# Nanobody recognition of a proteasome subunit 9-like protein

The target was 26S proteasome non-ATPase regulatory subunit 9-like, from Protostomia.

Target sequence: MPWTPGKTKMAAAMESKTKIQEVKELMAKKDGIESEIKELSDLLQSQGGVGMDGPLIDEELYPRSDIDIYSVRHARHRIICLQNDHKELMKEIEEGLYQVHAAAKGEHAESMEIEPVCPGRVTTFAYVDLVDEGSPAQAAGLEKCDELVEFGSVTAQNFVNLQNIATIVQHSVGKPIKITVLRKEEMVKLTLTPNTWSGRGFLGCKIVPGEKVSMPER

Starting nanobody, numbered sequentially along the chain: DVQLVESGGGSVQAGGSLRLSCAASGKTFEINVMGWFRQAPGKEREGVAAGYTGGDSTYYADSVKGRFTVSLDNAENTVYLQMNSLKPEDTALYYCAAASDLYVRPLDPGDYDYWGQGTQVTVSS

Predicted complex (target, then binder):
């Protein structure tokens, strides 16, 4: 039979190339994340150097007129989530490089561009800052950095503050609430049943409003 | 910032009643939970009663259930504590507190962002 040993060597070479290609794809994603963080950081710099922590309200509790507050809050939120993605991605790259070095001689990592994902037309109004283990939110499949699109009857069109969510949650204890989130540019539909549990609140997640500047009620 | 001002404290004989009030001002639209706490001399601050501004949920320490009632008037940005059947053990400095987060244990003082100066309640036998 004329070809048995050659096919075995070819299969091994293809597996090695697949591992290298996988690491290169991860590094391309890393470079894309870093580029987007830089663009958003430049945006924050162009907004009076406000950065990640500068105030958005003047001393008289009015919105600052020298910055685009919506753009600043959006950029801050996006940077935080990109930084978290970057940390997870760096762990994956480190593991892949270790495996390549363990299986073969040296590996050369190259920078690659990540193709941007087209934005949807949905409008978000809040995001999930954390999810406690064992919580109703975790059981529903909510994850850190999920952006709320719908929370029961609440959407960006009628969201004013966290009381809108609090009211729905309190009237729905033990009952399912339909939630839609934007996660890594994809719409995810979830069902969450608020309930008492061993931790904080009825959800066990921290929800942060989507960068609205609040003014005193008359 | 949110400012909280308590009133209604005083001295009363055991079995009597008092009504505490706490008026909130400032960024009151950010408040989602309001509560009453108390601290007797030499003791740690403890939760007494609390309520959510966005609904009807209320919470009480076991020692005050059935005797105290917390209520909120969102139109006046005011929380009340009706204290009935008062006991000498209820003697303490009573604090109003508010939290802007939904991620709160209502009777845990560590979860509250804003605090009043307190009002003294003294119950004599």

All structures and mutation effects were inferred from computational predictions, not measured.

## 1. D56S and L102R

The first mutant paired D56S in CDR2 with L102R in CDR3 and ranked far worse than the starting design. The binder's Asp56 had only grazed target Gln170, whereas its Leu102 had rested against the target's helical Leu162, Ile165 and Ala166. No reliable binding pose remained. A charge on that nonpolar patch seemed the likelier cause, although neither mutation was tested alone.

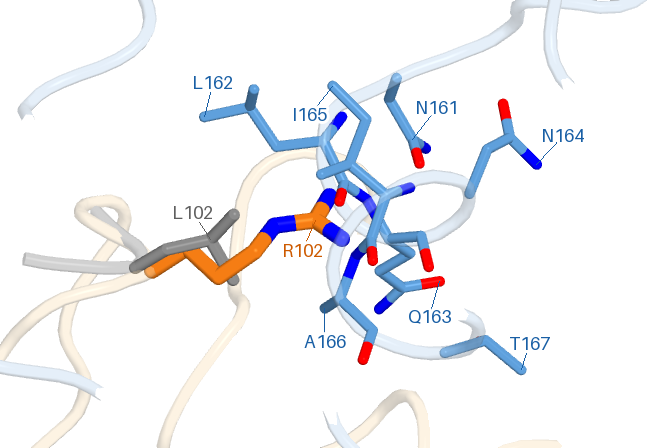
L102R on the earlier pose, with the old side chain gray, the new one orange and target residues, including Leu162, Ile165 and Ala166, blue. Each close-up shows one of several predicted models, with close polar atoms joined by dashes; a bond that most other predictions lack is treated as absent in the text.

## 2. G55Q

G55Q, in CDR2, was predicted to impair binding severely. Gly55 had made marginal contact with target Gln170, and the mutant could not be placed with confidence. The loop may have needed glycine's small size or backbone freedom here.

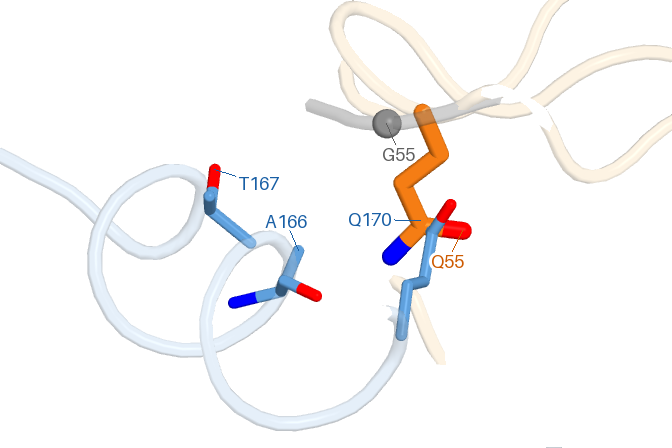
G55Q overlaid on the earlier pose, near target Ala166, Thr167 and Gln170.

## 3. G54Q

The neighbouring mutation G54Q was expected to reduce affinity greatly. Gly54 had lain just within reach of Thr167 and Gln170 on the target helix, and glutamine left no dependable pose. Its long, polar side chain perhaps fitted poorly so close to the helix.

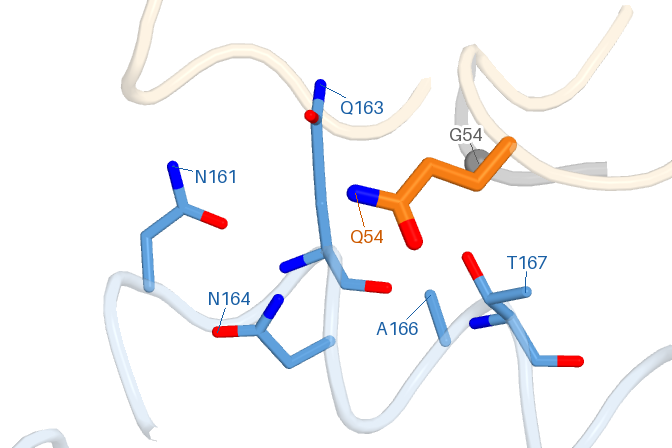
G54Q on the earlier pose, beside target Gln163, Ala166 and Thr167.

## 4. T53G and D111S

Combining T53G in CDR2 with D111S in CDR3 gave a mutant that ranked far worse. Thr53 had hydrogen-bonded to target Gln163, while Asp111 had formed a salt bridge with target Arg200. With the hydroxyl of one and the charge of the other gone, the pose became uncertain. Either loss could have been responsible.

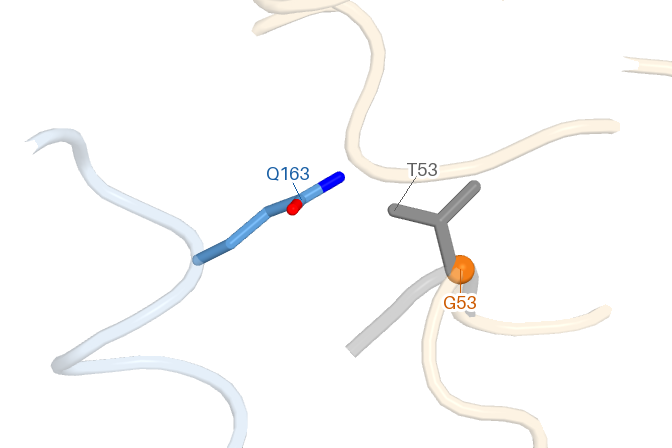
T53G on the earlier pose, with target Gln163.

## 5. F29I and D108Q

F29I in CDR1 and D108Q in CDR3 were together predicted to impair binding sharply. Phe29 had made a backbone hydrogen bond to target Asn161, and Asp108 had brushed target Arg200. These contacts did not readily explain why the mutant lacked a reliable pose, since isoleucine offers the same backbone groups. Altered loop shape or weaker attraction to Arg200 may have contributed.

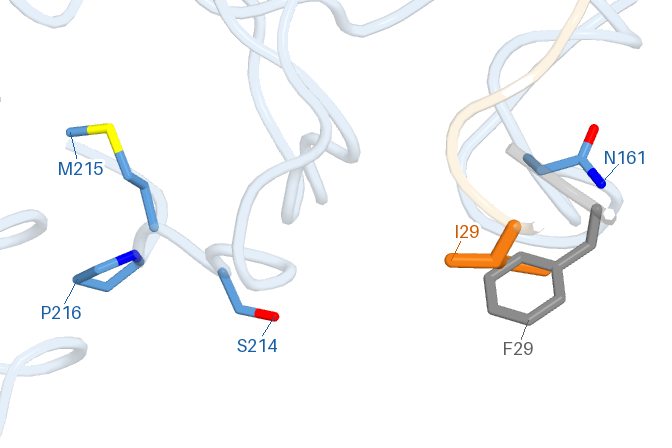
F29I with target Asn161, Ser214, Met215 and Pro216.

## 6. Y52F

Y52F, in CDR2, left predicted binding about the same. The pose shifted, but phenylalanine lay against target Gln170 as tyrosine had, suggesting that the ring sufficed without its hydroxyl. The mutation was not kept.

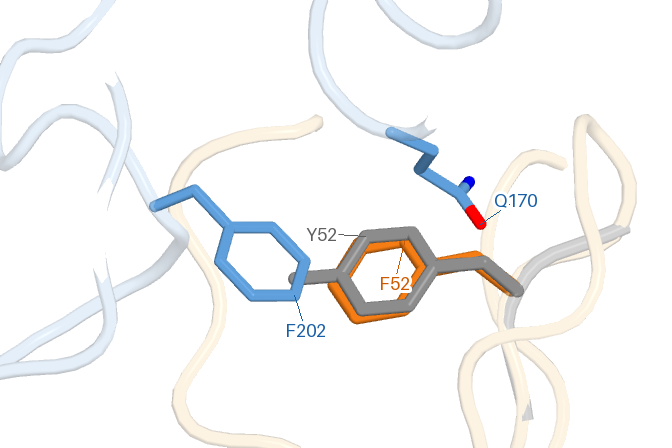
Y52F near target Gln170 and Phe202, with the old binder overlaid on the new pose.

## 7. L102E and V104I

The CDR3 pair L102E and V104I was expected to reduce affinity substantially. Leu102 had covered the target's Leu162, Ile165 and Ala166, and Val104 had shared a backbone-to-backbone hydrogen bond with target Gly201. No trustworthy pose emerged. Glutamate, like arginine earlier, probably suited the nonpolar patch poorly, though a cost from V104I could not be excluded.

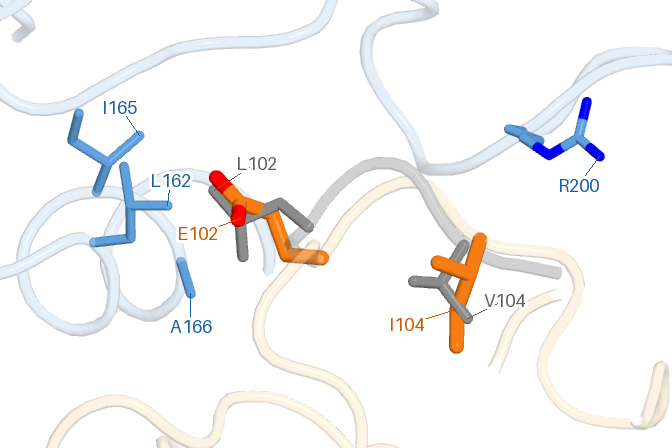
L102E and V104I on the earlier pose, with target Leu162, Ile165, Ala166 and Arg200.

## 8. S100A

With S100A in CDR3, the ranking was essentially unchanged. Ser100 had scarcely reached target Leu162, and alanine made no consistent target contact, so the hydroxyl apparently contributed little. The starting sequence remained the best design so far.

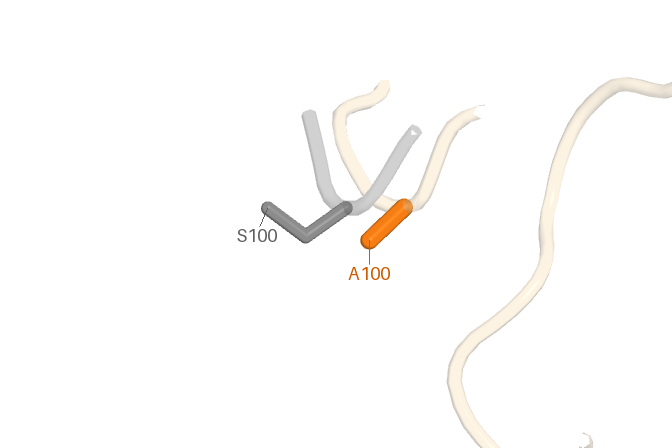
S100A, with no target residue close enough to be drawn.

## 9. I31E

I31E, in CDR1, ranked far worse. Ile31 had hydrogen-bonded to target Gln163 through its backbone, and the mutant had no well-defined pose. Glutamate could in principle make the same bond, so the cost may have come from adding a charge or losing a branched, nonpolar side chain that supported the loop.

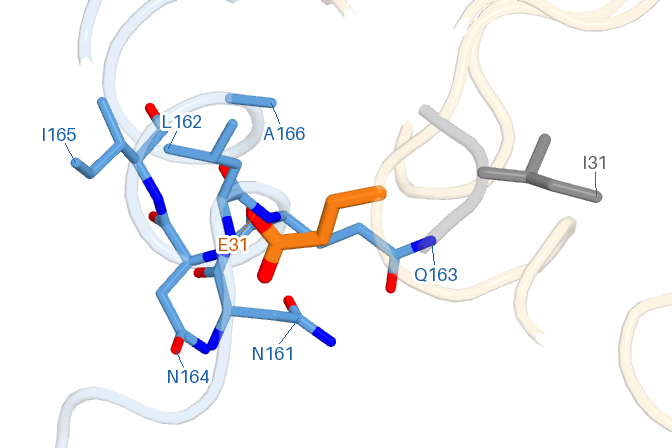
I31E on the earlier pose, alongside target residues Asn161 to Ala166.

## 10. L102F

L102F was predicted to impair binding heavily. Leucine's fit against target Leu162, Ile165 and Ala166 gave way to an uncertain pose. Because phenylalanine is also hydrophobic, this single mutation suggested that the patch selected for size and shape, favouring leucine over a larger, rigid ring.

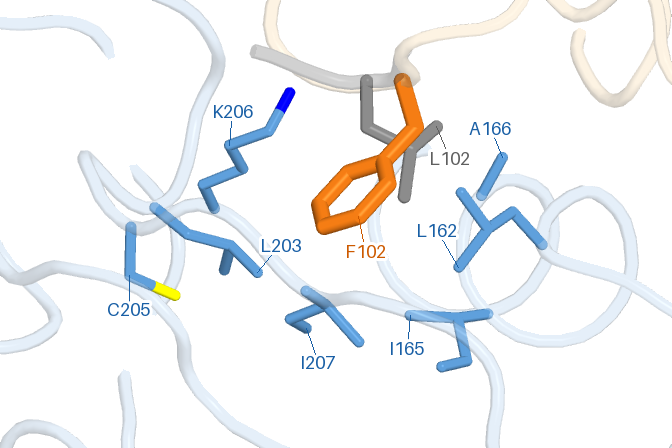
L102F on the earlier pose, among target residues including Leu162, Ile165 and Ala166.

## 11. Y103R

A large reduction in affinity was expected from Y103R in CDR3. Tyr103 had nestled among the target's Leu130, Asp132, Arg200, Gly204, Cys205 and Lys206, hydrogen-bonding to Asp132. The arginine mutant could not be positioned reliably. It probably lost the ring's broad packing while bringing positive charge near Arg200 and Lys206.

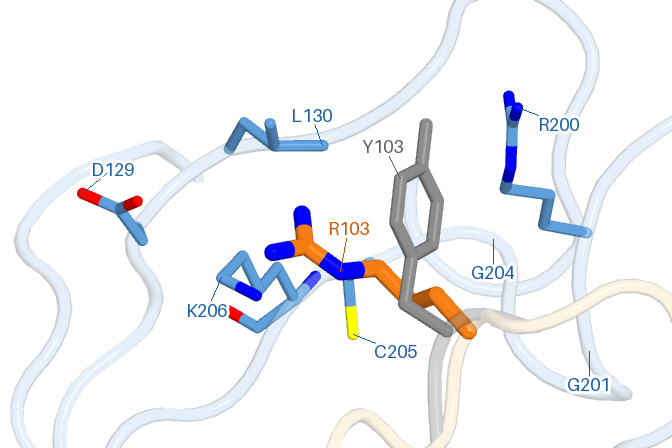
Y103R on the earlier pose, with target Leu130, Arg200, Cys205 and Lys206.

## 12. N32G

The CDR1 mutant N32G ranked worse than the starting sequence, still the best design so far. Asn32 had leaned on target Leu162 and hydrogen-bonded to the backbone of target Gln163. With glycine the pose was doubtful, plausibly because no side chain remained to fill the space beside the helix.

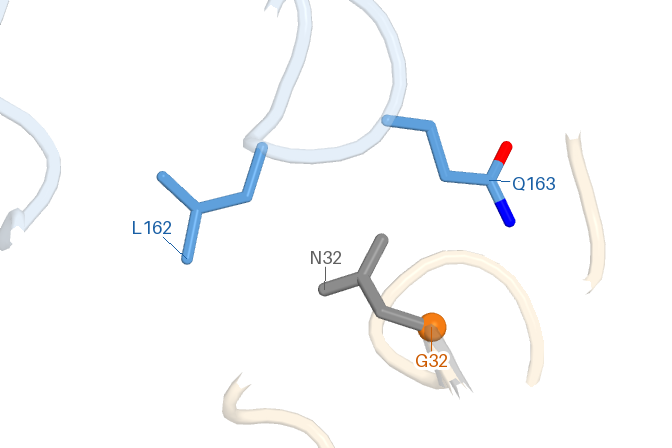
N32G on the earlier pose, next to target Leu162 and Gln163.

## 13. F29W and G54A

F29W in CDR1 and G54A in CDR2 were together predicted to improve binding, and both were carried forward. Trp29 retained the backbone hydrogen bond to target Asn161. Where Gly54 had only skimmed target Thr167 and Gln170, Ala54 packed against Ala166 and Thr167. A methyl group may have filled a space too small for glutamine, but the gain could not be assigned to either mutation alone.

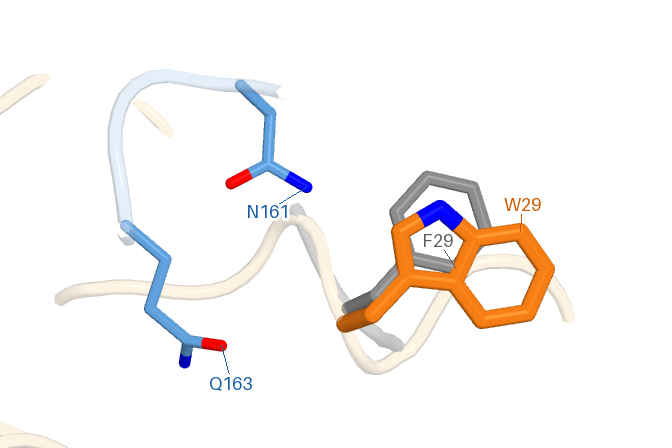
F29W near target Asn161 and Gln163, with the old binder overlaid on the new pose.

## 14. Y52F and D111S

Y52F combined with D111S ranked far worse than the best design so far. Tyr52 had contacted target Gln170 and Phe202, and Asp111 had paired with target Arg200; the mutant had no convincing pose. Y52F alone had been neutral in the starting design, whereas both mutants containing D111S fared badly. This pointed to the lost salt bridge, although D111S was never tested by itself.

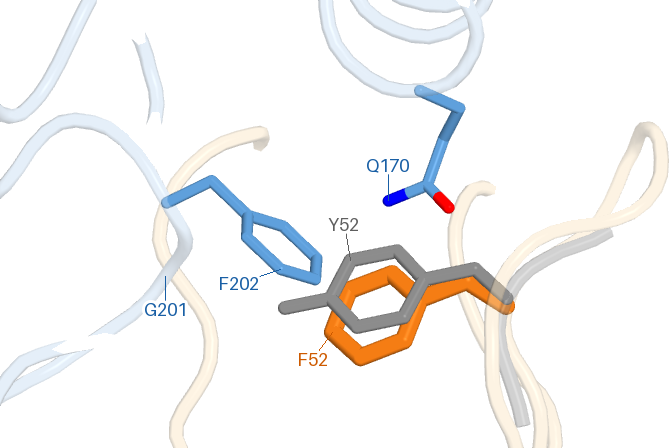
Y52F on the earlier pose, with target Gln170, Gly201 and Phe202.

## 15. D56P

D56P, in CDR2, was expected to enhance affinity and was retained. Proline touched target Gln170 as lightly as aspartate had, but the pose shifted. The binder's Ser57 gained a backbone hydrogen bond to Gln170, while its Asn32 lost the bond to the backbone of target Gln163. Proline restricts backbone rotation and may have helped indirectly by shaping the loop.

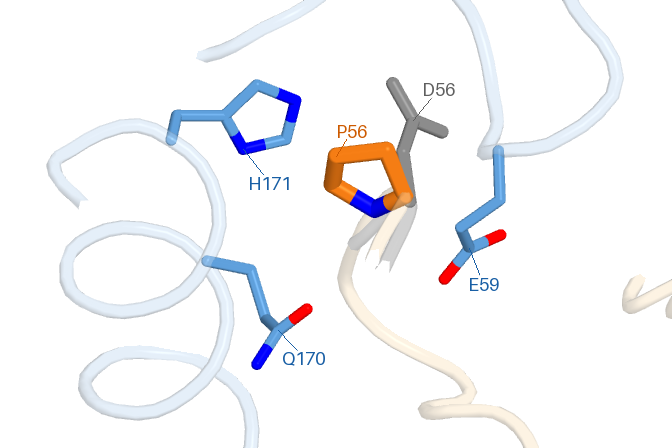
D56P near target Glu59, Gln170 and His171, with the old binder overlaid on the new pose.

## 16. N32L

N32L, in CDR1, ranked better and joined the best design so far. Asn32 had by then kept only glancing contacts with target Leu162, Gln163 and Ala166. With another shift in pose, leucine settled against Leu162 and Gln163. Taken with N32G, this suggested that the position rewarded packing, which a nonpolar side chain could supply.

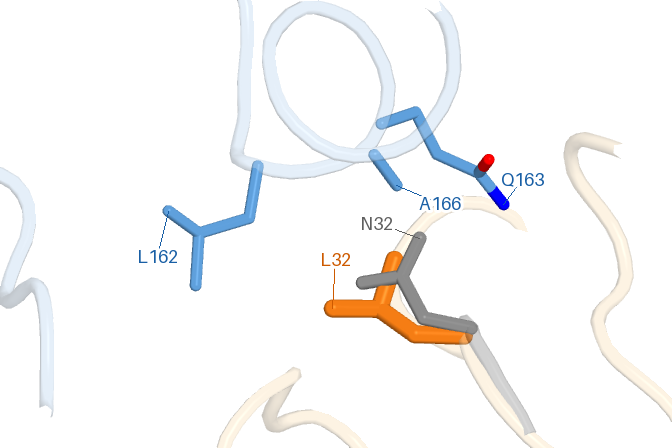
N32L beside target Leu162, Gln163 and Ala166, with the old binder overlaid on the new pose.

## 17. V104Y

V104Y, in CDR3, was predicted to impair binding greatly and was not kept. Tyrosine preserved valine's main-chain hydrogen bond with target Gly201, so the contacts did not explain the loss. The larger ring may have been hard to accommodate.

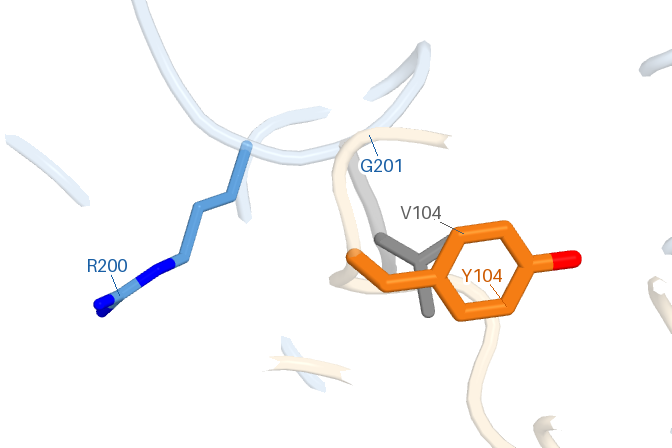
V104Y near target Arg200 and Gly201, with the old binder overlaid on the new pose.

## The resulting design

The best design overall carried F29W, N32L, G54A and D56P. It ranked far better than the start, and its interface was predicted with confidence.

Final sequence: DVQLVESGGGSVQAGGSLRLSCAASGKTWEILVMGWFRQAPGKEREGVAAGYTAGPSTYYADSVKGRFTVSLDNAENTVYLQMNSLKPEDTALYYCAAASDLYVRPLDPGDYDYWGQGTQVTVSS

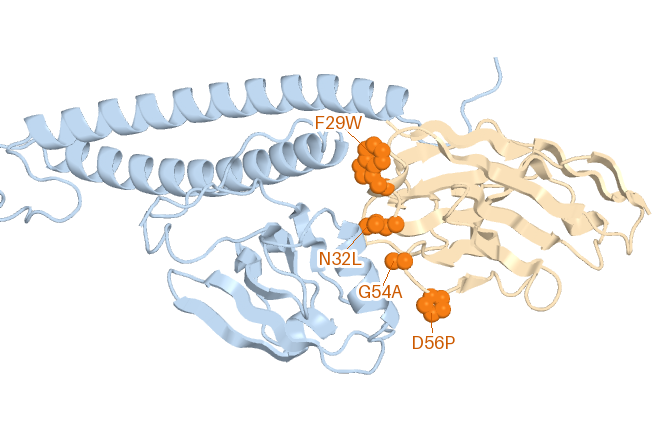
The whole final complex, with the target pale blue, the binder pale orange and the side chains that differ from the start as orange spheres.

## What this target wants from a binder

Along the target's helical surface from Leu162 to Gln170, the predictions favoured closely fitted nonpolar side chains: binder Leu102 against Ile165 and Ala166, Leu32 against Leu162 and Gln163, and a small Ala54 against Ala166 and Thr167. An aromatic ring at binder position 52 met target Gln170 and Phe202. Hydrogen bonds accompanied this packing, from the binder's Ile31 backbone and Thr53 to Gln163 and, once Pro56 was present, from its Ser57 to Gln170.

On the neighbouring loops and strands, the predictions favoured tyrosine at binder position 103, packing broadly and bonding to target Asp132. The binder's Val104 bonded through its backbone to Gly201, and its acidic Asp101 and Asp111 complemented target Lys206 and Arg200, respectively.

The predictions argued against glutamine at binder positions 54 or 55, glutamate at 31, glycine at 32, phenylalanine at 102, arginine at 103 and tyrosine at 104. Less directly, double mutants cautioned against charge at 102, removal of the Thr53 hydroxyl or the Asp111 charge, and F29I together with D108Q.